Student: The target is a maltose/galactoside acetyltransferase domain-containing protein from Parabacteroides, possibly just one domain of it: MKEINNYQRFLSGEYCNYLDAEVLEMIVKTQKCLSVLNDITTTEKERKEILSKMLGSIGIHSSIGYNFTCQCGKHIFIGEKTIINNNCTMMDENHIHIGDRVRLLAKKHKNTRPYIECKKGVNLIND

The starting design is a 64-residue minibinder: MTEKELEELQKVGDSALPEIPLDEPEVLMILLNELNGKNYIVQFRVYEEDGEVKAEILSVEEQN

The two are predicted to dock like this:
């Protein structure tokens, strides 16, 4: 009988131990990437490098605006020619797939930060 | 979802058009919007017709 490990439980949205080293290491690495990504002194070239390192994938000619945050980063997959506007939050405990030529904007209600919460997978595909 | 609610989402989409870089023949605009106490993910096809930028609702999904 094969056991489902804690990371697979985290990915599926099942109860898991967030103190597990694998999950914590991923989250800490992502927080470091976000700190650099959102620093006003970070160049556009450095932002592209950080995004490629932090995300699961990001296609050519795609960008993410300022003040971006996410939980994992590695569960976010972005196609080509896609622009994620400023101030987006992606809670990518499960996979978030965003296709090609997407313009993602959040219209916020007063005093709330726009976000995408994904517990069962979100697919935003332009085909 | 009611016809009136769809009209409101269309208005929100139309109001967002000036913020959309349309450097491709068409793009998918995704709005995260609150309506009547519920949060929606609204996907729009954004394109140009007769010199006018337009938005067409493709889908509406409640986010909770």
């Amino acid at each position: 009988m094969k056991e489902i490990n804690n990371y697979q439980r985290f990915l599926s949205g099942e109860y898991c131990n967030y103190l597990d080293a694998e999950v914590l290491e991923m989250i800490v690495k992502t927080q470091k990437c976000l700190s650099v990504l959102n620093d006003i002194t970070t160049t556009e070239k450095e932002r592209k490098e950080i995004l490629s390192k932090m995300l699961g994938s990001i296609g050519i000619h795609s960008s993410i605006g300022y003040n971006f945050t996410c939980q994992c980063g590695k569960h976010i997959f972005i196609g080509e020619k896609t622009i994620i506007n400023n101030n987006c939050t992606m809670m990518d405990e499960n996979h978030i797939h965003i296709g090609d030529r997407v313009r993602l904007l959040a219209k916020k209600h007063k005093n709330t930060r726009p976000y995408i919460e994904c517990k069962k997978g979100v697919n935003l595909i332009n085909d | 979802m009611t016809e009136k609610e769809l009209e409101e989402l269309q208005k929100v989409g139309d109001s967002a058009l000036p913020e959309i870089p349309l450097d491709e023949p068409e793009v998918l605009m995704i709005l995260l919007n609150e309506l009547n106490g519920k949060n929606y993910i609204v996907q729009f096809r954004v394109y140009e017709e007769d010199g006018e930028v337009k938005a067409e609702i493709l889908s509406v999904e409640e986010q909770n």

Where do they meet?

Tutor: Along an exposed strand of the target. Structures and outcomes here all come from computation, not experiment. The binder's first strand, through Leu28, Ile30 and Leu32, forms backbone hydrogen bonds with the target's Arg101, Arg103, Leu105 and Lys107. Its side chains cover a hydrophobic patch that includes Val102, Leu104, Ile116 and Leu124. Nearby, the binder's Glu19, Asp23 and Glu24 form salt bridges with Lys107, Arg103 and Lys81, respectively. Every mutation is in the binder, and residues numbered above 64 always belong to the target.

Student: What does alanine 16 to serine do?

Tutor: Predicted binding is much stronger. Ala16, in the first helix, only grazes the target's Lys107, whereas serine hydrogen-bonds to it. The hydroxyl probably gives the lysine a polar partner while adding little bulk. This becomes the running best.

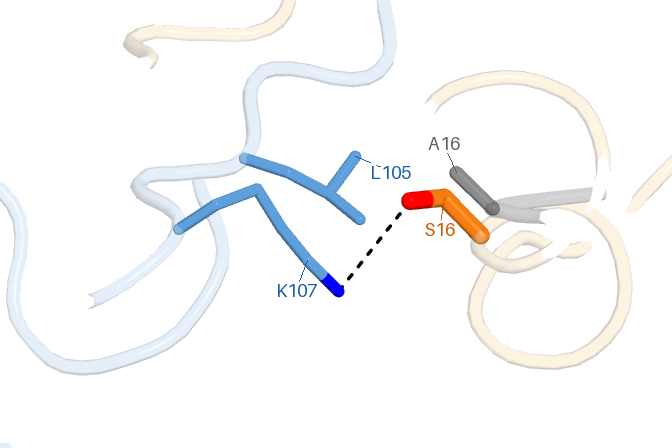
Alanine 16 to serine near Leu105 and Lys107, with the old side chain gray, the new one orange and target residues blue. Throughout, dashed lines are the polar contacts of just the one model drawn; some don't hold up in repeat predictions, and the text doesn't count them.

Student: And glutamate 52 to lysine?

Tutor: It scores far below the running best and is dropped. Neither residue at this third-strand position has a lasting target contact, yet Glu19 loses Leu105 and its salt bridge to Lys107, and Ile20 loses Arg103. Added positive charge may suit this basic site poorly, but no direct contact explains the losses.

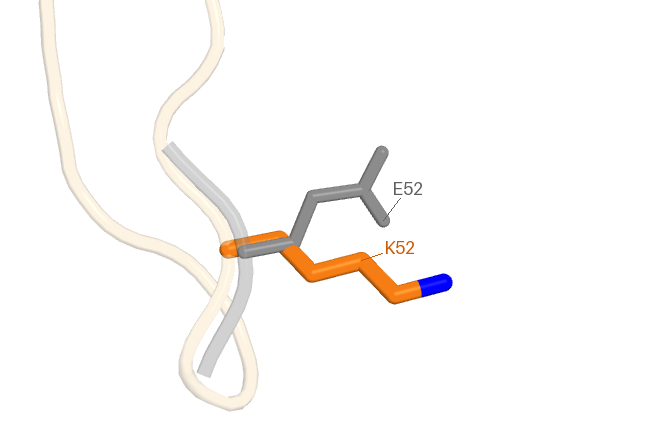
Glutamate 52 to lysine, with no target residue near enough to draw.

Student: What about isoleucine 30 to leucine with glutamine 63 to phenylalanine?

Tutor: The predicted effect is strongly negative, so neither stays. Leu30 keeps isoleucine's backbone bonds and its contacts with Val102, Leu104 and Leu124, although Leu32 comes away from Leu104. Gln63, near the binder's end, hydrogen-bonds to the backbone of Tyr115 and Glu117, which a phenylalanine side chain cannot do. That loss is a plausible cause, but leucine's different shape may also contribute.

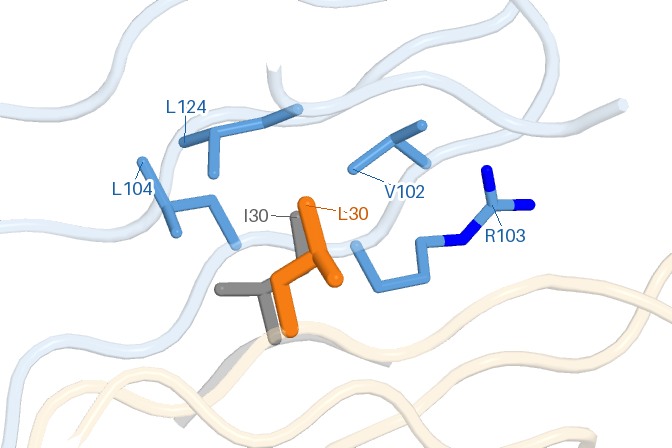
Isoleucine 30 to leucine beside Val102, Arg103, Leu104 and Leu124.

Student: How do leucine 9 to phenylalanine and asparagine 33 to glutamine fare?

Tutor: They give a better predicted binder, and both enter the running best. Asn33, on the first strand, just brushes Lys107 and Pro114; the longer glutamine rests against Lys107. Helix position 9 has no consistent target contact either way, and Met29 loses Leu105. Glutamine's reach may help, though the two mutations cannot be credited separately.

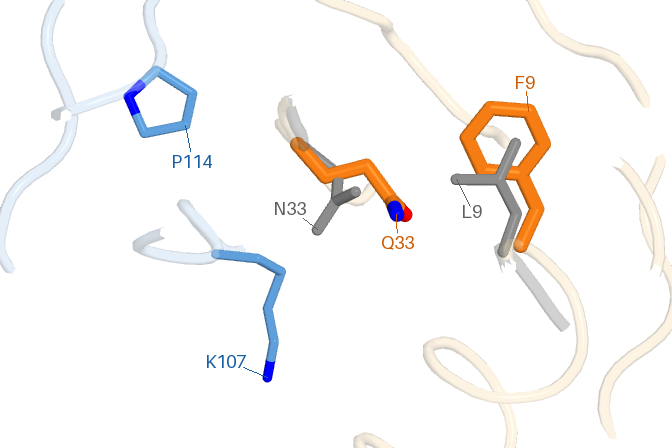
Asparagine 33 to glutamine and leucine 9 to phenylalanine, with Lys107 and Pro114 shown.

Student: Then glutamine 33 to glutamate, next to that lysine?

Tutor: Predicted binding is much weaker, so glutamine stays. Glutamate forms no salt bridge and trades the packing against Lys107 for glancing contacts with Lys107 and His109. Perhaps the lysine, already paired with Glu19, offers little to another acid.

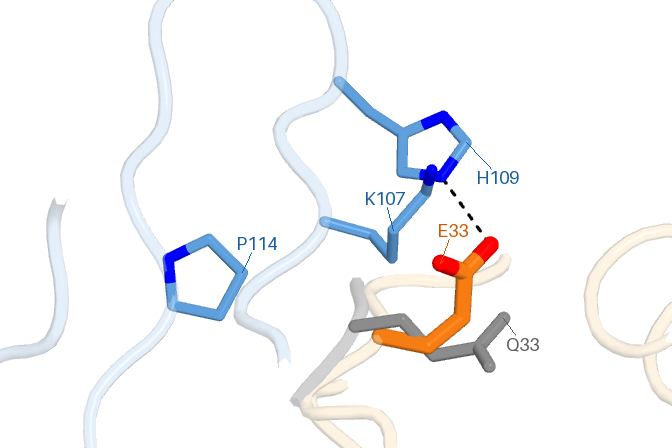
Glutamine 33 to glutamate near Lys107, His109 and Pro114.

Student: What happens with isoleucine 20 to tyrosine?

Tutor: This scores well below the running best and is discarded. Ile20, in the loop after the helix, lies against Arg103 and Leu105. Tyrosine meets Lys81 instead, and the binder shifts. Its Glu8 and Glu26 gain salt bridges to Lys107 and Lys81, but Val12 and Ser16 lose Lys107, and Glu19 loses Leu105. The ring seems too large for isoleucine's place.

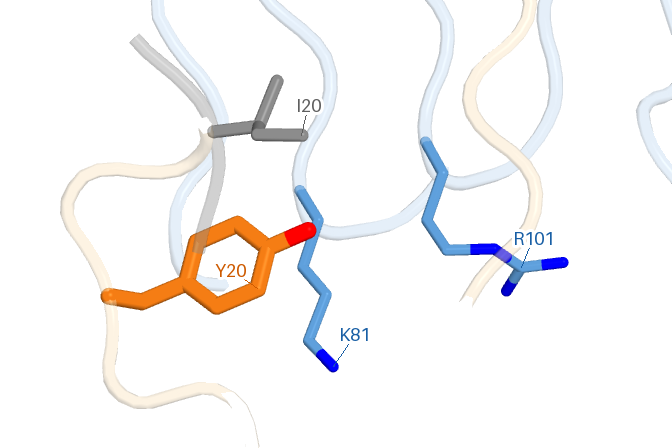
Isoleucine 20 to tyrosine with Lys81 and Arg101, the old binder overlaid on the new pose.

Student: And glutamate 19 to lysine with proline 21 to aspartate?

Tutor: The result is a far poorer predicted binder, and neither is kept. Lys19 still touches Leu105, but puts a positive charge beside Lys107 where there was a salt bridge. Pro21 contacts Ile83 and makes a backbone hydrogen bond to Arg103; aspartate does neither, only skimming Arg103. Ile20, Leu31 and Gln33 lose contacts too, while Leu28, Met29 and Ile41 gain some. Repulsion and a disturbed loop could both matter.

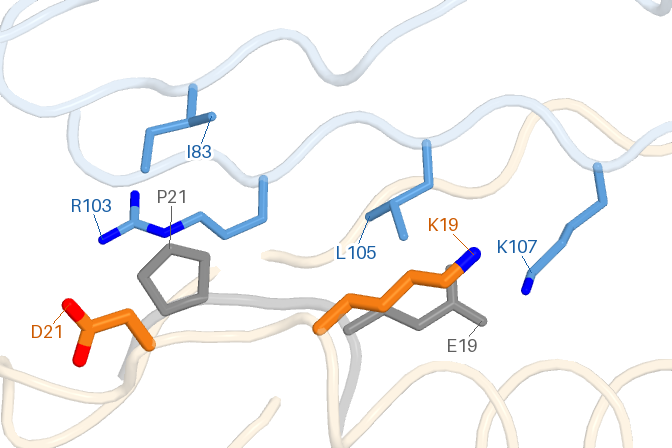
Glutamate 19 to lysine and proline 21 to aspartate near Ile83, Arg103, Leu105 and Lys107.

Student: What of glutamate 24 to arginine with leucine 32 to asparagine?

Tutor: The predicted effect is large and negative, and both are set aside. The binder sits in a different pose. Arg24 gives up Lys81 and Arg101 for a faint contact with the target's Ser12. Leu32 covers Leu104, Ala106, Tyr115 and Ile116, whereas Asn32 ends up by Arg101 and Val102, hydrogen-bonded to the Arg101 backbone. Reversing a charge and making a hydrophobic anchor polar probably both undermine the original arrangement.

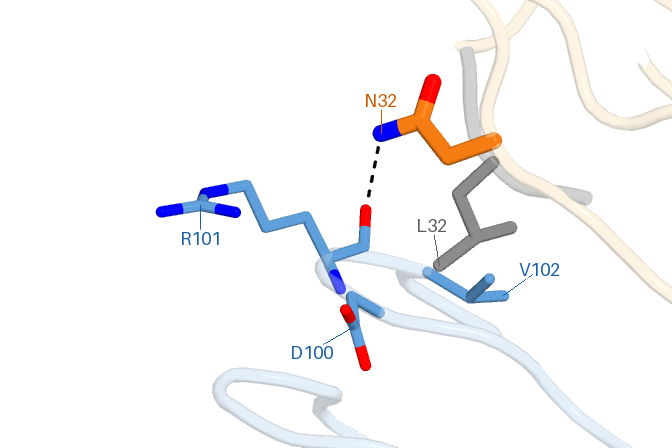
Leucine 32 to asparagine with Asp100, Arg101 and Val102, the old binder overlaid on the new pose.

Student: At those same positions, what about glutamate 24 to aspartate with leucine 32 to phenylalanine?

Tutor: Predicted binding is much weaker, leaving the running best unchanged. Asp24 keeps Arg101 but loses Lys81. Phe32 reaches Pro114, but loses Ala106 and the backbone bond to Lys107. Met29 regains Leu105, while Ser16 loses its hydrogen bond, Glu19 loses Leu105 and Pro21 loses Ile83. The ring may pry the strands apart, though the shorter acid could share the blame.

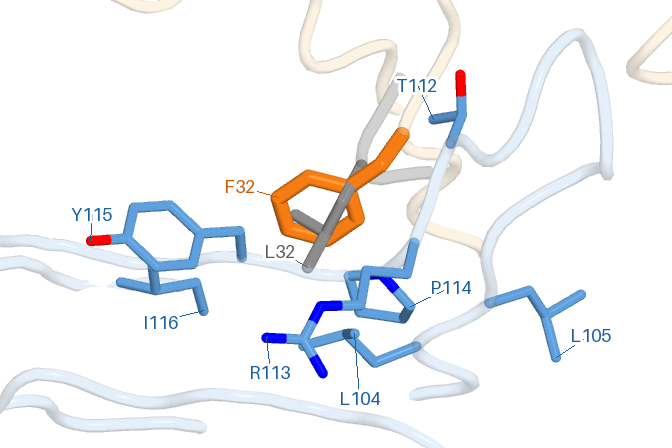
Leucine 32 to phenylalanine among Leu104, Leu105, Pro114, Tyr115 and Ile116.

Student: How about asparagine 39 to arginine?

Tutor: It scores far below the running best and is not retained. Asn39, on the second strand, hardly meets Pro114 and Tyr115, while arginine lies against Tyr115 and hydrogen-bonds to it. These contacts do not explain the decline; the added positive charge is one possible reason.

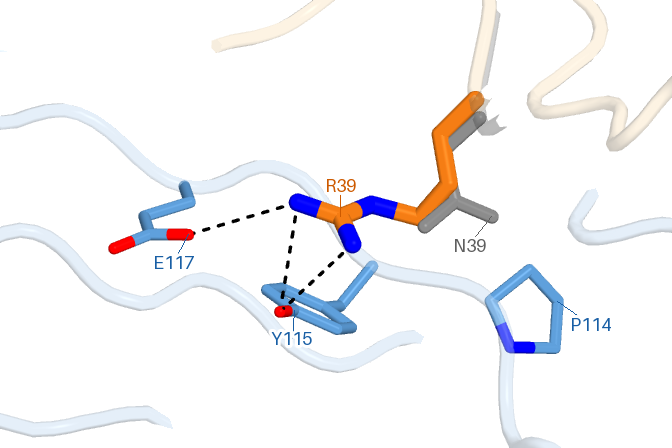
Asparagine 39 to arginine near Pro114, Tyr115 and Glu117.

Student: And proline 21 to tryptophan with isoleucine 30 to tyrosine?

Tutor: That makes a much poorer predicted binder, so both are dropped. The complex cannot be modelled reliably, leaving the new contacts unknown. Pro21 rests on Ile83 and Ile30 on Val102, Leu104 and Leu124, and large rings may overcrowd either spot.

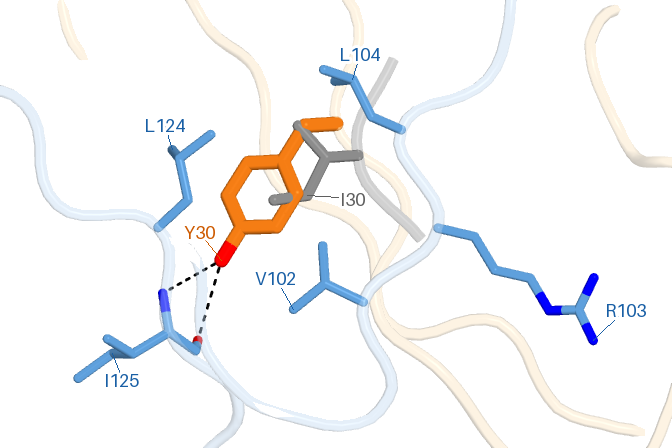
Isoleucine 30 to tyrosine with Val102, Arg103, Leu104, Leu124 and Ile125.

Student: What comes of isoleucine 20 to aspartate with glutamine 63 to leucine?

Tutor: Predicted binding is far weaker, with no dependable placement of the binder, and neither carries forward. Aspartate is a poor substitute for isoleucine against Leu105, and leucine cannot make glutamine's hydrogen bonds to the Tyr115 and Glu117 backbone. Either could be responsible.

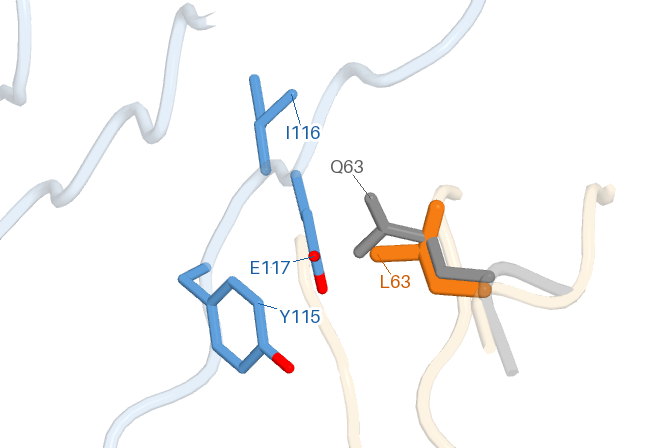
Glutamine 63 to leucine near Tyr115, Ile116 and Glu117, the variant overlaid on the earlier pose.

Student: And glutamate 19 to serine with aspartate 23 to serine?

Tutor: The predicted effect is strongly negative, and both acids stay. The binder's position becomes uncertain. Serine is short and neutral, so it cannot replace the salt bridges to Lys107 and Arg103. This suggests that at least one of them helps hold the complex together.

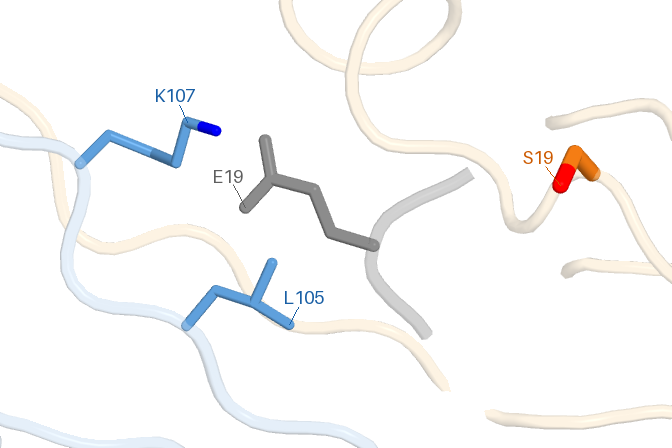
Glutamate 19 to serine near Leu105 and Lys107, the variant overlaid on the earlier pose.

Student: What do glutamate 34 to tyrosine and isoleucine 57 to methionine do?

Tutor: The pair scores above the running best and replaces it. Glu34, on the first strand, contacts only His109. Tyrosine keeps that contact and spreads over Thr112, Arg113 and Pro114, a loop surface that plausibly suits a flat ring. Position 57, in the third strand, has no lasting target contact before or after. Tyrosine is the likelier contributor, but it is not tested alone.

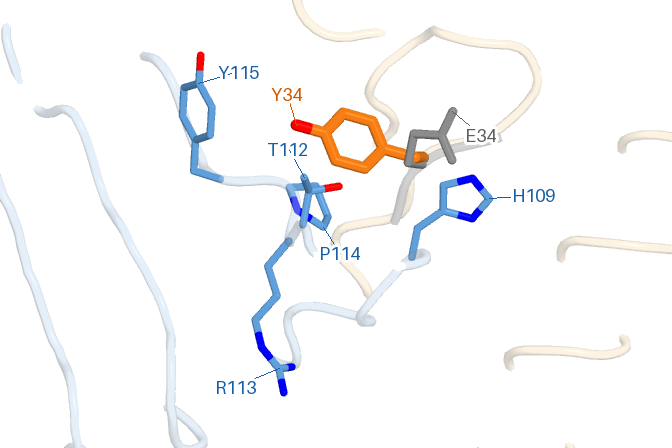
Glutamate 34 to tyrosine beside His109, Thr112, Arg113, Pro114 and Tyr115.

Student: What about proline 21 to glutamine with glutamate 24 to aspartate?

Tutor: Predicted binding is weaker, so neither is adopted. Gln21 preserves the backbone hydrogen bond to Arg103 but loses Ile83. This time Asp24 keeps both the Lys81 salt bridge and the Arg101 contact. Losing proline's packing and rigidity may account for the decline, although the shorter acid cannot be ruled out.

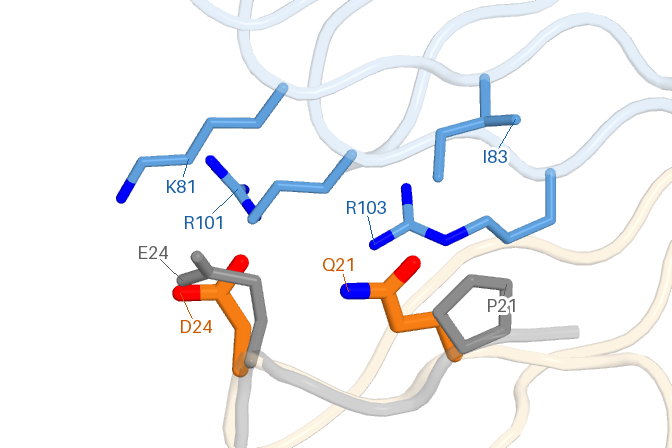
Glutamate 24 to aspartate and proline 21 to glutamine near Lys81, Ile83, Arg101 and Arg103.

Student: And serine 16 to lysine with glutamate 19 to leucine?

Tutor: This is a far poorer predicted binder, with no trustworthy pose, and both mutations are discarded. Lys107 stands to lose its hydrogen bond from Ser16 and its salt bridge from Glu19 while gaining a positive neighbour, which probably destabilizes that edge of the interface.

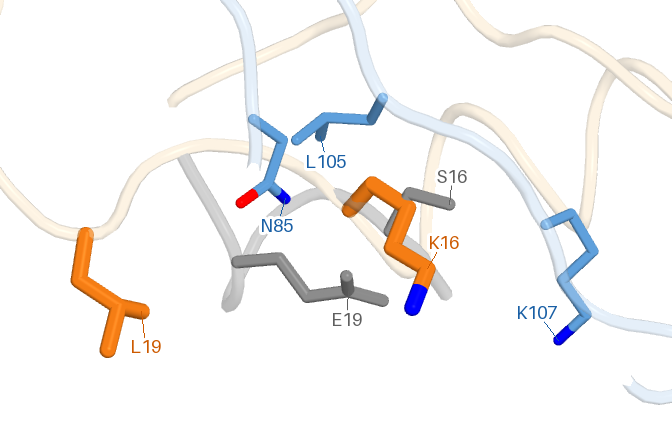
Serine 16 to lysine and glutamate 19 to leucine near Asn85, Leu105 and Lys107.

Student: Which design is best overall?

Tutor: The one carrying Phe9, Ser16, Gln33, Tyr34 and Met57. Its interface is modelled with confidence, and its predicted binding is much stronger than the starting design's. Its sequence is: MTEKELEEFQKVGDSSLPEIPLDEPEVLMILLQYLNGKNYIVQFRVYEEDGEVKAEMLSVEEQN

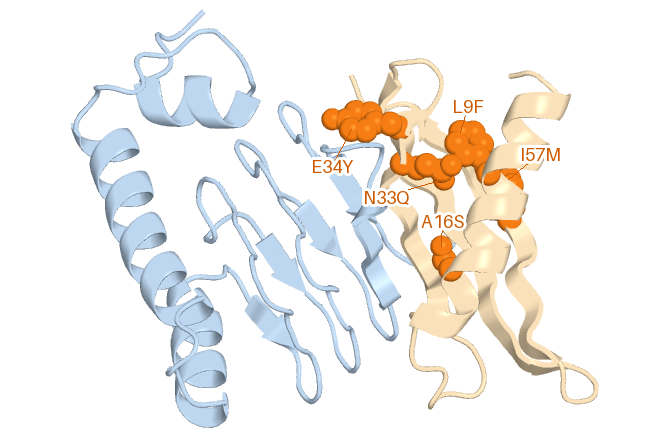
The whole final complex, with the target pale blue, the binder pale orange and the side chains changed from the start as orange spheres.

Student: So what does this target want from a binder?

Tutor: The predictions favor a strand that pairs with the target from Arg101 to Lys107, with aliphatic side chains at binder positions 28, 30 and 32 over the hydrophobic patch. Around it, they favor acids at 19, 23 and 24 facing Lys107, Arg103 and Lys81, and a small hydrogen-bonding serine at 16. Isoleucine at 20 and proline at 21 suit Leu105 and Ile83. Glutamine at 63 reaches the target's backbone, and tyrosine at 34 covers the loop from His109 to Pro114. Glutamine is preferred to glutamate at 33, although it is not among the final model's main contacts.

The predictions disfavor added positive charge, removal of the salt bridges, and large rings at 20, 21, 30 or 32, though much of that evidence comes from paired mutations.